# Reading a nanobody interface on peptide deformylase

The target, peptide deformylase from Chlamydiota: MQATLRYYGDPILRKICRPVTVITNEIRQLTQSMIALMDKHDGVGLAAPQVGHDIRLFVLRNYIDLENDQWKLSEPRVYINPKLSFPRKKQVEEEEGCLSIPKLLYKIVRADFVVIEALDLNGNPFTEKMDGYNARVRMHENDHLNGVLFIDHLDVKTRREIKPLLKEIKKKYHLNKDIAAVKRLSLGRRS

The starting nanobody: QVQLVESGGGLVQAGGSLRLSCAASGIDLINLEMAWYRQDPGKQRALVARINVFGSTKYDDSVKGRFTISRDNAKNTVHLQMNSLKPEDTAVYYCNAYRLRTEEDYWGQGTQVTVSS

Backbone model:
Amino acid sequence: MQATLRYYGDPILRKICRPVTVITNEIRQLTQSMIALMDKHDGVGLAAPQVGHDIRLFVLRNYIDLENDQWKLSEPRVYINPKLSFPRKKQVEEEEGCLSIPKLLYKIVRADFVVIEALDLNGNPFTEKMDGYNARVRMHENDHLNGVLFIDHLDVKTRREIKPLLKEIKKKYHLNKDIAAVKRLSLGRRS
Amino acid sequence: QVQLVESGGGLVQAGGSLRLSCAASGIDLINLEMAWYRQDPGKQRALVARINVFGSTKYDDSVKGRFTISRDNAKNTVHLQMNSLKPEDTAVYYCNAYRLRTEEDYWGQGTQVTVSS
């Protein structure tokens, strides 16, 4: 089972993902491949569309506060069919990056607290309450399941400034230039 | 393989400035804690400056207000801006990366900084 990272410009990153209805061995294998790929790139979260699957699944590792401003990462966690809610209004601005949009870091405003309901790999439901950077990671990965990229949260001025960088990412990583062009032609003007 | 390569060291007069750079290959800096250490002859390496994954910085008291650590994840580099240099800043400076997932350290080969009086 192979998981290949998808980069900005790939249409899969804009899909609204489908719920997982049956947790199969293929999904378990995909999860292990996603964790390995996330770890290879030293990421802290990865959503299924980033590896070419339009299902509502993401994996992450939590930041664990040690002492003296030092941190480590938790064991990996799997979230299937997540639902987020925001019982607090407070928002904070922190830097985000994305494995699918290399070399870009920008400050993004998000809620400072999240409640997440999901299924684990055994199909058991669970609920988490999270704040800080760990809340932010969950919101970031959940956005991927709705076709939302972190750069979508930037203002118009900043989006104009990053356009050249986004074009360079498409050029560098897009073995699919011809595939994307074929898909537009096959879908006509509405693609 | 992970490599860290320092540059920007050299000889400078007291009161001058240097900018050290550390270029990483084989690993992205985005979830690494980055630091600069110094080594005086016959001593163990000592922390000079650290920047964590969230951009928070920590400095040894002897360099606060004079040195600034920064990271440029797009260029895969970390920098140490060294201002108001003193002869006692003379040392070999090492770039360090701490990988949160594996809790392992990576080290550069060091760059010499020499401050003449």
């Amino acid at each position: 089972m192979q998981a290949t990272l998808r980069y900005y410009g790939d249409p899969i990153l804009r899909k609204i993902c489908r719920p997982v209805t049956v947790i199969t061995n293929e999904i378990r294998q995909l999860t292990q491949s996603m964790i390995a790929l996330m770890d290879k790139h030293d990421g802290v979260g990865l959503a299924a569309p980033q590896v070419g699957h339009d299902i509502r699944l993401f994996v992450l590792r939590n930041y664990i506060d040690l002492e003296n401003d030092q941190w480590k990462l938790s064991e990996p966690r799997v979230y299937i069919n997540p639902k987020l809610s925001f019982p607090r209004k407070k928002q904070v601005e922190e830097e985000e990056g994305c494995l699918s949009i290399p070399k870009l870091l920008y400050k993004i405003v998000r809620a400072d607290f999240v409640v997440i309901e999901a299924l684990d790999l055994n199909g058991n439901p669970f609920t988490e309450k999270m704040d800080g950077y760990n809340a932010r990671v969950r919101m970031h990965e959940n956005d991927h399941l709705n076709g939302v990229l972190f750069i979508d949260h930037l203002d118009v001025k900043t989006r104009r400034e990053i356009k050249p960088l986004l074009k360079e990412i498409k050029k560098k990583y897009h073995l699919n230039k011809d595939i994307a062009a074929v898909k537009r032609l096959s879908l006509g003007r509405r693609s | 393989q992970v490599q860290l390569v320092e540059s920007g060291g050299g000889l400078v007069q007291a009161g001058g400035s240097l900018r050290l750079s550390c270029a990483a290959s084989g690993i992205d800096l985005i979830n690494l804690e980055m630091a600069w250490y110094r080594q005086d002859p016959g001593k163990q390496r000592a922390l000079v400056a650290r920047i964590n994954v969230f951009g928070s910085t920590k400095y040894d008291d002897s360099v606060k207000g004079r040195f600034t650590i920064s990271r440029d994840n797009a260029k895969n580099t970390v920098h140490l801006q060294m201002n108001s240099l003193k002869p006692e800043d003379t040392a070999v400076y090492y770039c360090n990366a701490y990988r949160l997932r594996t809790e392992e350290d990576y080290w550069g080969q060091g760059t010499q900084v020499t401050v003449s009086s």

The site includes acidic Asp39 and Asp42, an aromatic patch of Tyr63, Trp71 and Tyr133, and a loop carrying Lys103 and Leu105. The nanobody meets it with its binding loops, CDR1 to CDR3. Numbering is sequential along each chain.

Every structure and outcome here is a model's prediction rather than a laboratory measurement. Each design is made from, and compared with, the incumbent: the best so far.

## CDR2 and the aromatic patch

What does N31L+N52R+F54M+S56K do?

Prediction: it ranks worse. CDR1's Leu31 loses hydrogen bonds to the target's Tyr63 and Asp42 backbone. In CDR2, Met54 loses target Trp71 and Lys56 loses Asp69, while Arg52 gains a salt bridge to target Asp65. The pose shifts, and no single swap can be blamed.

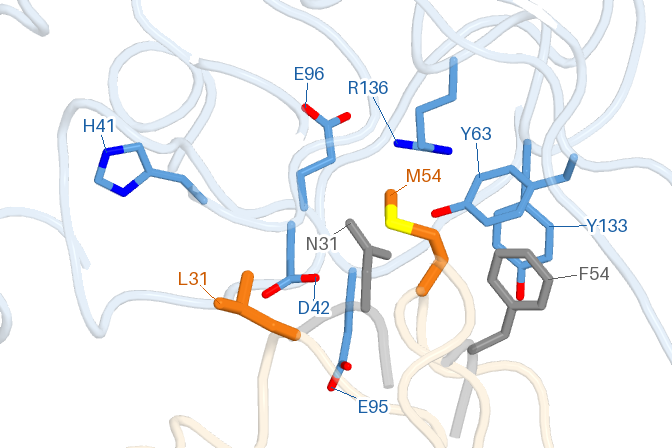
F54M+N31L near target Asp42, Tyr63 and Tyr133, with old side chains gray, new ones orange and target residues blue. Only one of the repeated predictions is pictured each time, with dashes for its possible hydrogen bonds; a bond that most other predictions lack is treated as absent in the text.

How does V53I fare?

Prediction: it ranks about level, so the incumbent stays. In CDR2, isoleucine rests against target Tyr63, which valine only grazes, to no evident benefit.

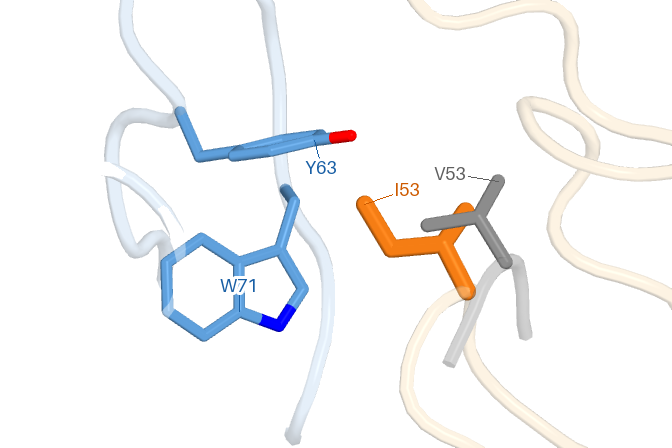
V53I beside target Tyr63 and Trp71.

What about I30F+N52F+V53I+T102R?

Prediction: it ranks far worse. These swaps enlarge side chains in all three CDRs, including Ile30, which lies against target Leu105. No reliable pose emerges, so contacts cannot identify the cause.

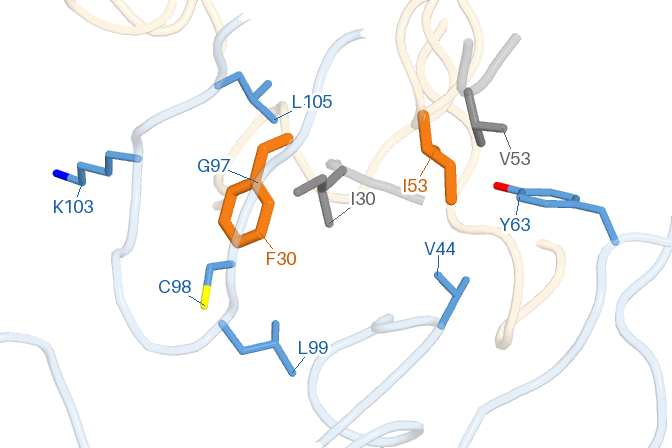
I30F+V53I near target Tyr63, Lys103 and Leu105.

And F54G?

Prediction: it underperforms in silico. The binder's Phe54 nestles among target Tyr63, Trp71 and Tyr133. Glycine makes a backbone hydrogen bond to target Glu95 instead, and salt bridges form elsewhere, apparently too little to replace the ring here.

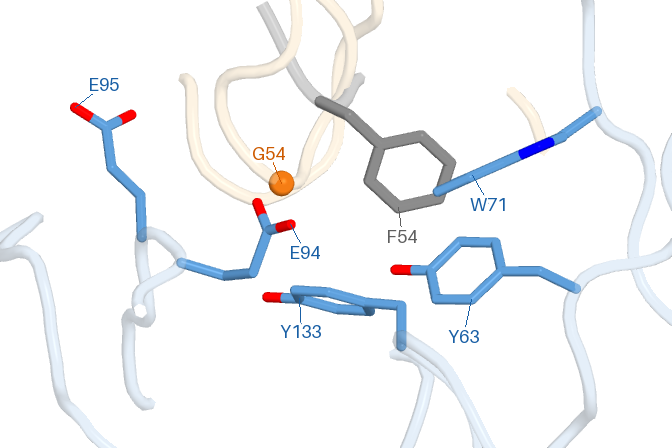
F54G near target Tyr63, Trp71, Glu95 and Tyr133.

Where does E33D+F54Y land?

Prediction: far lower in the ranking. The model cannot place it confidently. Shortening CDR1's Glu33 may break its hydrogen bond to the target's Trp71 backbone, or Tyr54's hydroxyl may fit the aromatic patch poorly.

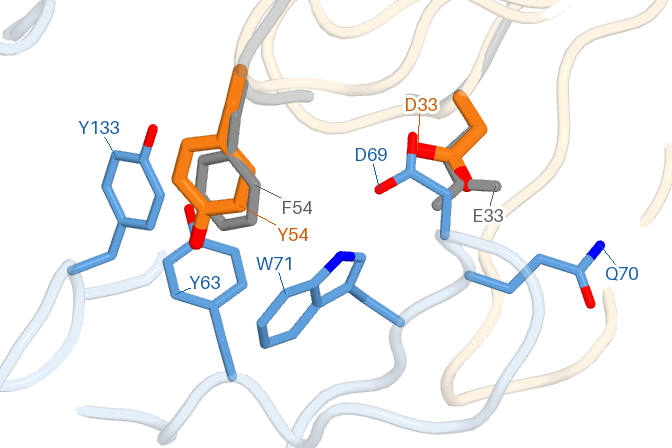
E33D+F54Y laid onto the earlier pose, near target Tyr63, Trp71 and Tyr133.

## CDR3 and its neighbors

What happens with R99Y?

Prediction: modelled affinity is lower. CDR3's Arg99 forms a salt bridge with target Asp42. Tyrosine still touches that aspartate and hydrogen-bonds to it, suggesting that the positive charge itself helps.

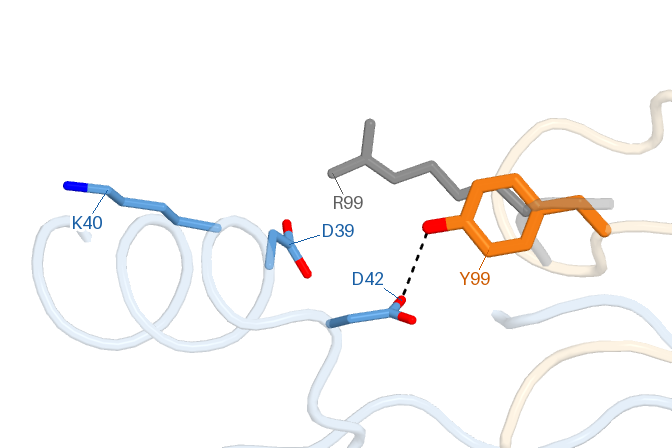
R99Y beside target Asp39, Lys40 and Asp42.

How about R50H+R99N?

Prediction: it ranks far worse. There is no dependable pose to inspect. Neutral Asn99 cannot keep the salt bridge to target Asp42, though replacing CDR2's Arg50, which brushes target Asn68 and Gln70, may also matter.

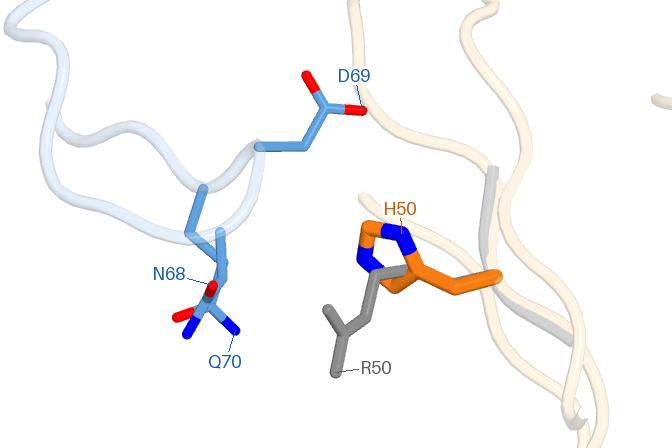
R50H laid onto the earlier pose, near target Asn68, Asp69 and Gln70.

What does L100Q change?

Prediction: it badly underperforms in silico. CDR3's Leu100 sits against target Tyr63, Trp71, Lys72 and Leu73; with glutamine, the pose becomes uncertain. A polar amide probably suits this largely hydrophobic surface poorly.

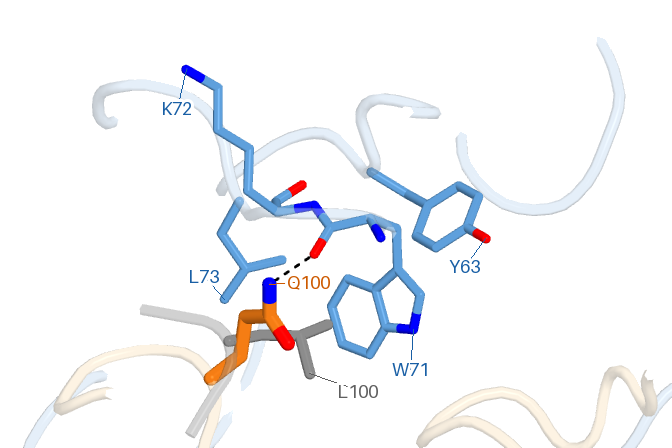
L100Q among target Tyr63, Trp71, Lys72 and Leu73.

And E33P+N52P+K58T+E103A?

Prediction: it ranks far lower. With swaps in every CDR and no trustworthy pose, the cause is unclear. Prolines may distort the loops, and the binder gives up Glu33's hydrogen bond to target Trp71 and Glu103's contact with target Lys72.

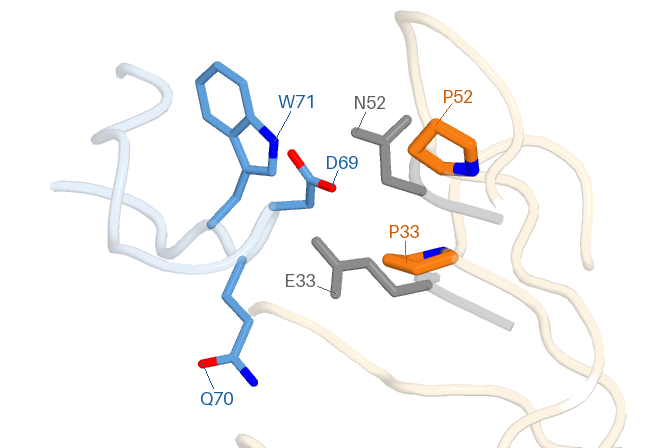
E33P+N52P near target Asp69, Gln70 and Trp71.

How does R101N fare?

Prediction: it ranks better and becomes the incumbent. CDR3's Arg101 forms a salt bridge with target Asp39 but also lies against target Arg61. Asparagine hydrogen-bonds to the target's Asp39 and Gly43 backbone, keeps Leu73 and adds Asp42. A short amide plausibly fits more neatly while avoiding a like charge.

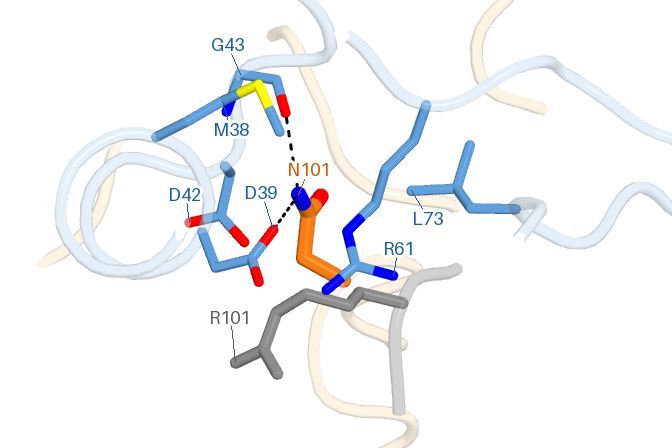
R101N among target Asp39, Gly43, Arg61 and Leu73.

What about I30V+L100S?

Prediction: expected affinity is far lower. The pose is unresolved. Small, polar serine would remove the binder's hydrophobic contact with target Tyr63, Trp71 and Leu73, echoing L100Q, though trimming Ile30 in CDR1 could contribute.

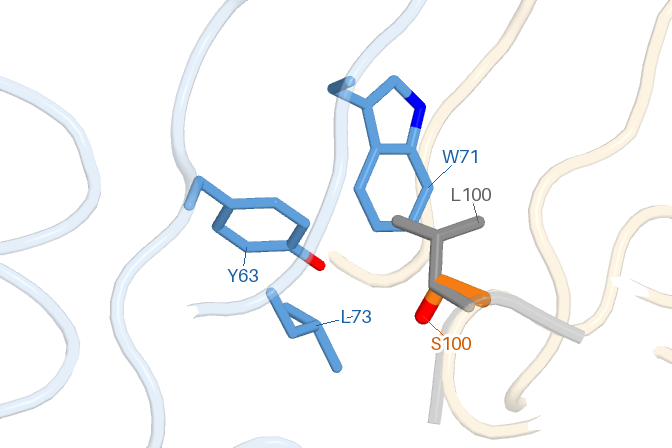
L100S near target Tyr63, Trp71 and Leu73.

## The CDR1 and CDR2 face

Where does R50I+V53W land?

Prediction: it ranks far worse. In the incumbent, Arg50 hydrogen-bonds to the target's Asn68 backbone, and Val53 now contacts target Tyr63. Isoleucine cannot make that bond and tryptophan may be too bulky, but no reliable pose is available to tell.

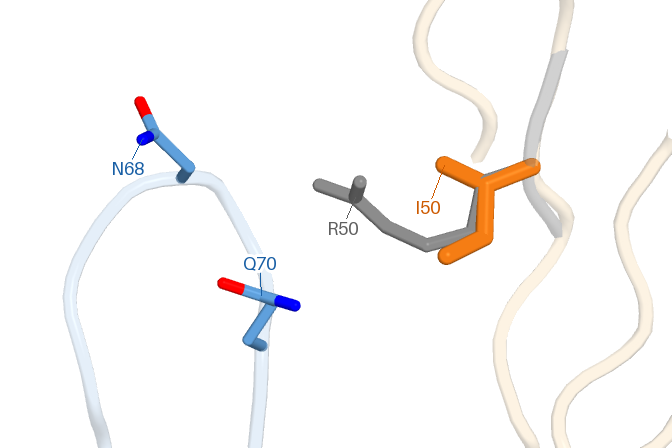
R50I laid onto the earlier pose, beside target Asn68 and Gln70.

What happens with I30W+V53I?

Prediction: it far outperforms the incumbent in silico and replaces it. Where Ile30 meets target Leu105, Trp30 spreads across the target's Gly97, Leu99, Pro102, Lys103 and Leu105. The binder's Ile53 adds target Val44, and the pose shifts, moving binder Phe54 off Trp71 toward Glu95 and Val137.

Since V53I alone is neutral on the starting design, the broad indole is the likelier driver, although the swaps may cooperate. The earlier design with Phe30 fares badly amid other swaps, so a ring here is no guarantee.

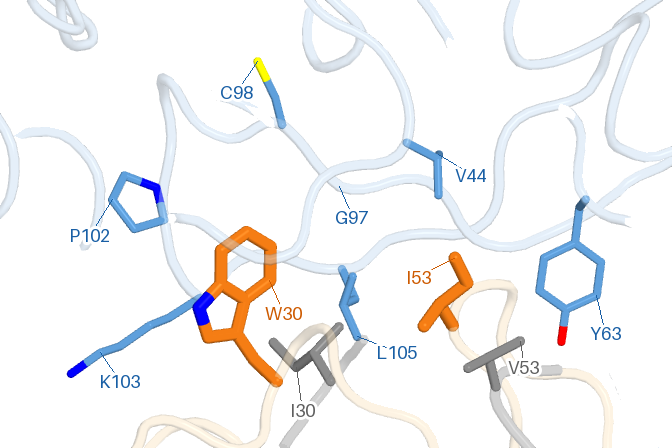
I30W+V53I near target Val44, Tyr63, Pro102 and Leu105.

What does N52M+F54G+G55K+E103R do?

Prediction: it ranks higher, and all four swaps carry forward. In CDR2, Gly54 gives up the ring's packing, but Met52 and Lys55 now press against target Tyr63 and Trp71, and Lys55 forms a salt bridge with target Asp65. These neighbors may compensate for F54G, which is costly alone. Binder position 103 makes no lasting contact before or after.

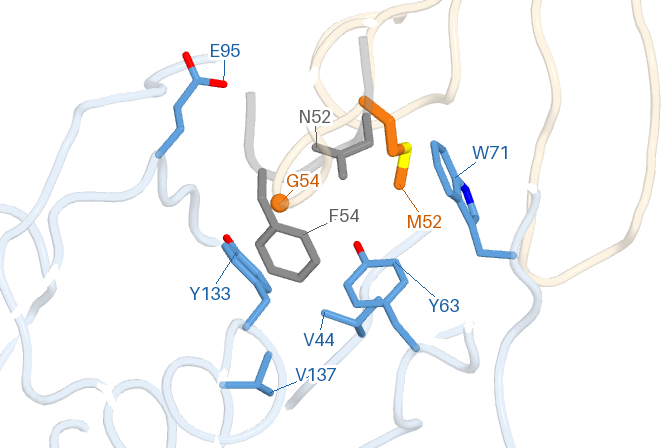
N52M+F54G near target Tyr63, Trp71 and Tyr133.

How about R50K+G54P?

Prediction: it ranks worse. The binder's Lys50 keeps arginine's hydrogen bond to the target's Asp69 backbone but loses Trp71, as does binder Glu33. Pro54 gains contact with the aromatic patch, yet may constrain CDR2 unhelpfully.

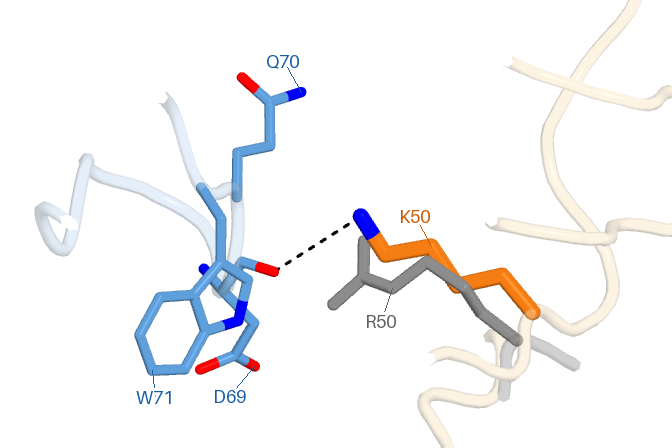
R50K beside target Asp69, Gln70 and Trp71.

And W30I+N101R?

Prediction: computed affinity drops. Restoring these starting residues costs CDR1 its contacts with target Gly97, Leu99 and Pro102, and CDR3 its hydrogen bond to target Gly43. This agrees with the earlier gains without separating them.

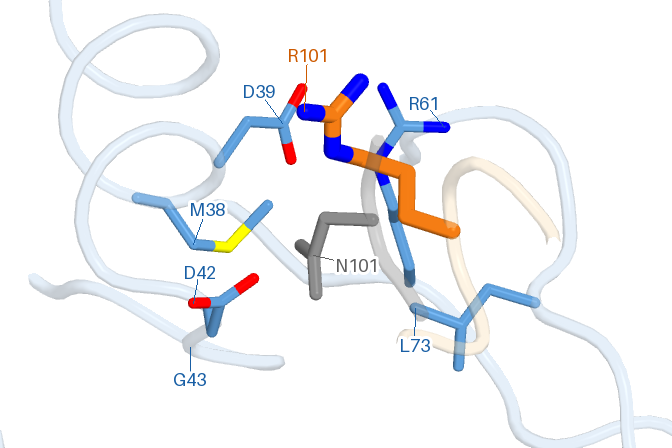
N101R among target Asp39, Gly43, Arg61 and Leu73.

How does N31D+K55R fare?

Prediction: it ranks far lower. No convincing pose remains. CDR1's Asn31 hydrogen-bonds to the backbone of target His41 and Asp42, where aspartate may be repelled by the neighboring acid. In CDR2, Arg55 preserves the charge that pairs with target Asp65, but perhaps not lysine's fit.

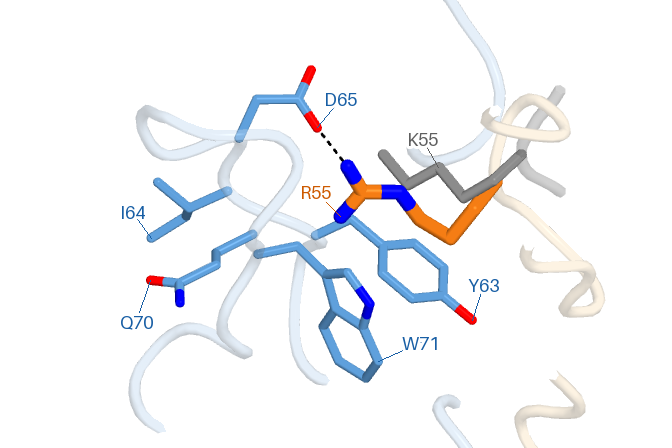
K55R near target Tyr63, Asp65 and Trp71.

## The whole interface

The best design carries I30W+N52M+V53I+F54G+G55K+R101N+E103R. It ranks far better than the start, with a confidently predicted interface.

Its sequence: QVQLVESGGGLVQAGGSLRLSCAASGIDLWNLEMAWYRQDPGKQRALVARIMIGKSTKYDDSVKGRFTISRDNAKNTVHLQMNSLKPEDTAVYYCNAYRLNTREDYWGQGTQVTVSS

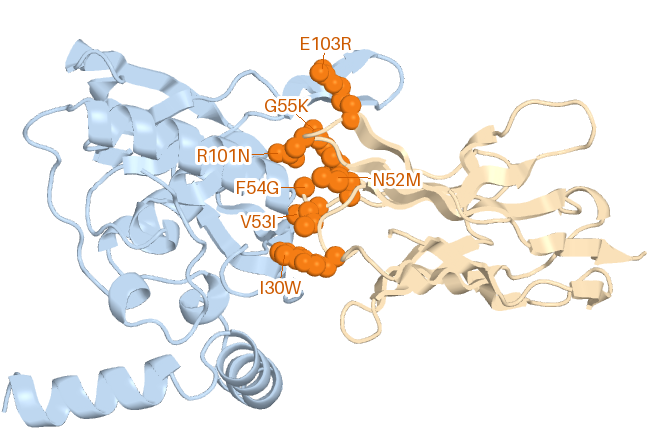
The final complex, with the target pale blue, the binder pale orange and side chains that differ from the start as orange spheres.

At the target's Gly97 to Leu105 loop, the predictions favor a broad tryptophan at binder position 30, with nearby Asp28 pairing with target Lys103.

Over target Tyr63 and Trp71, they favor hydrophobic cover from the binder's Leu100, plus either Phe54 or, in the best design, Met52 and Lys55. The binder's Glu33 and Arg50 also hold Trp71, while its Lys55, Lys58 and framework Arg71 pair with target Asp65, Asp69 and Glu95, respectively.

Around target Asp39 and Asp42, they favor a positive arginine at binder position 99 and neutral, hydrogen-bonding asparagines at 31 and 101.

They argue against polar residues at binder position 100, losing the charge at 99, and removing Phe54 without replacement packing. Loop prolines and an acid at 31 also look risky, though they appear only alongside other swaps.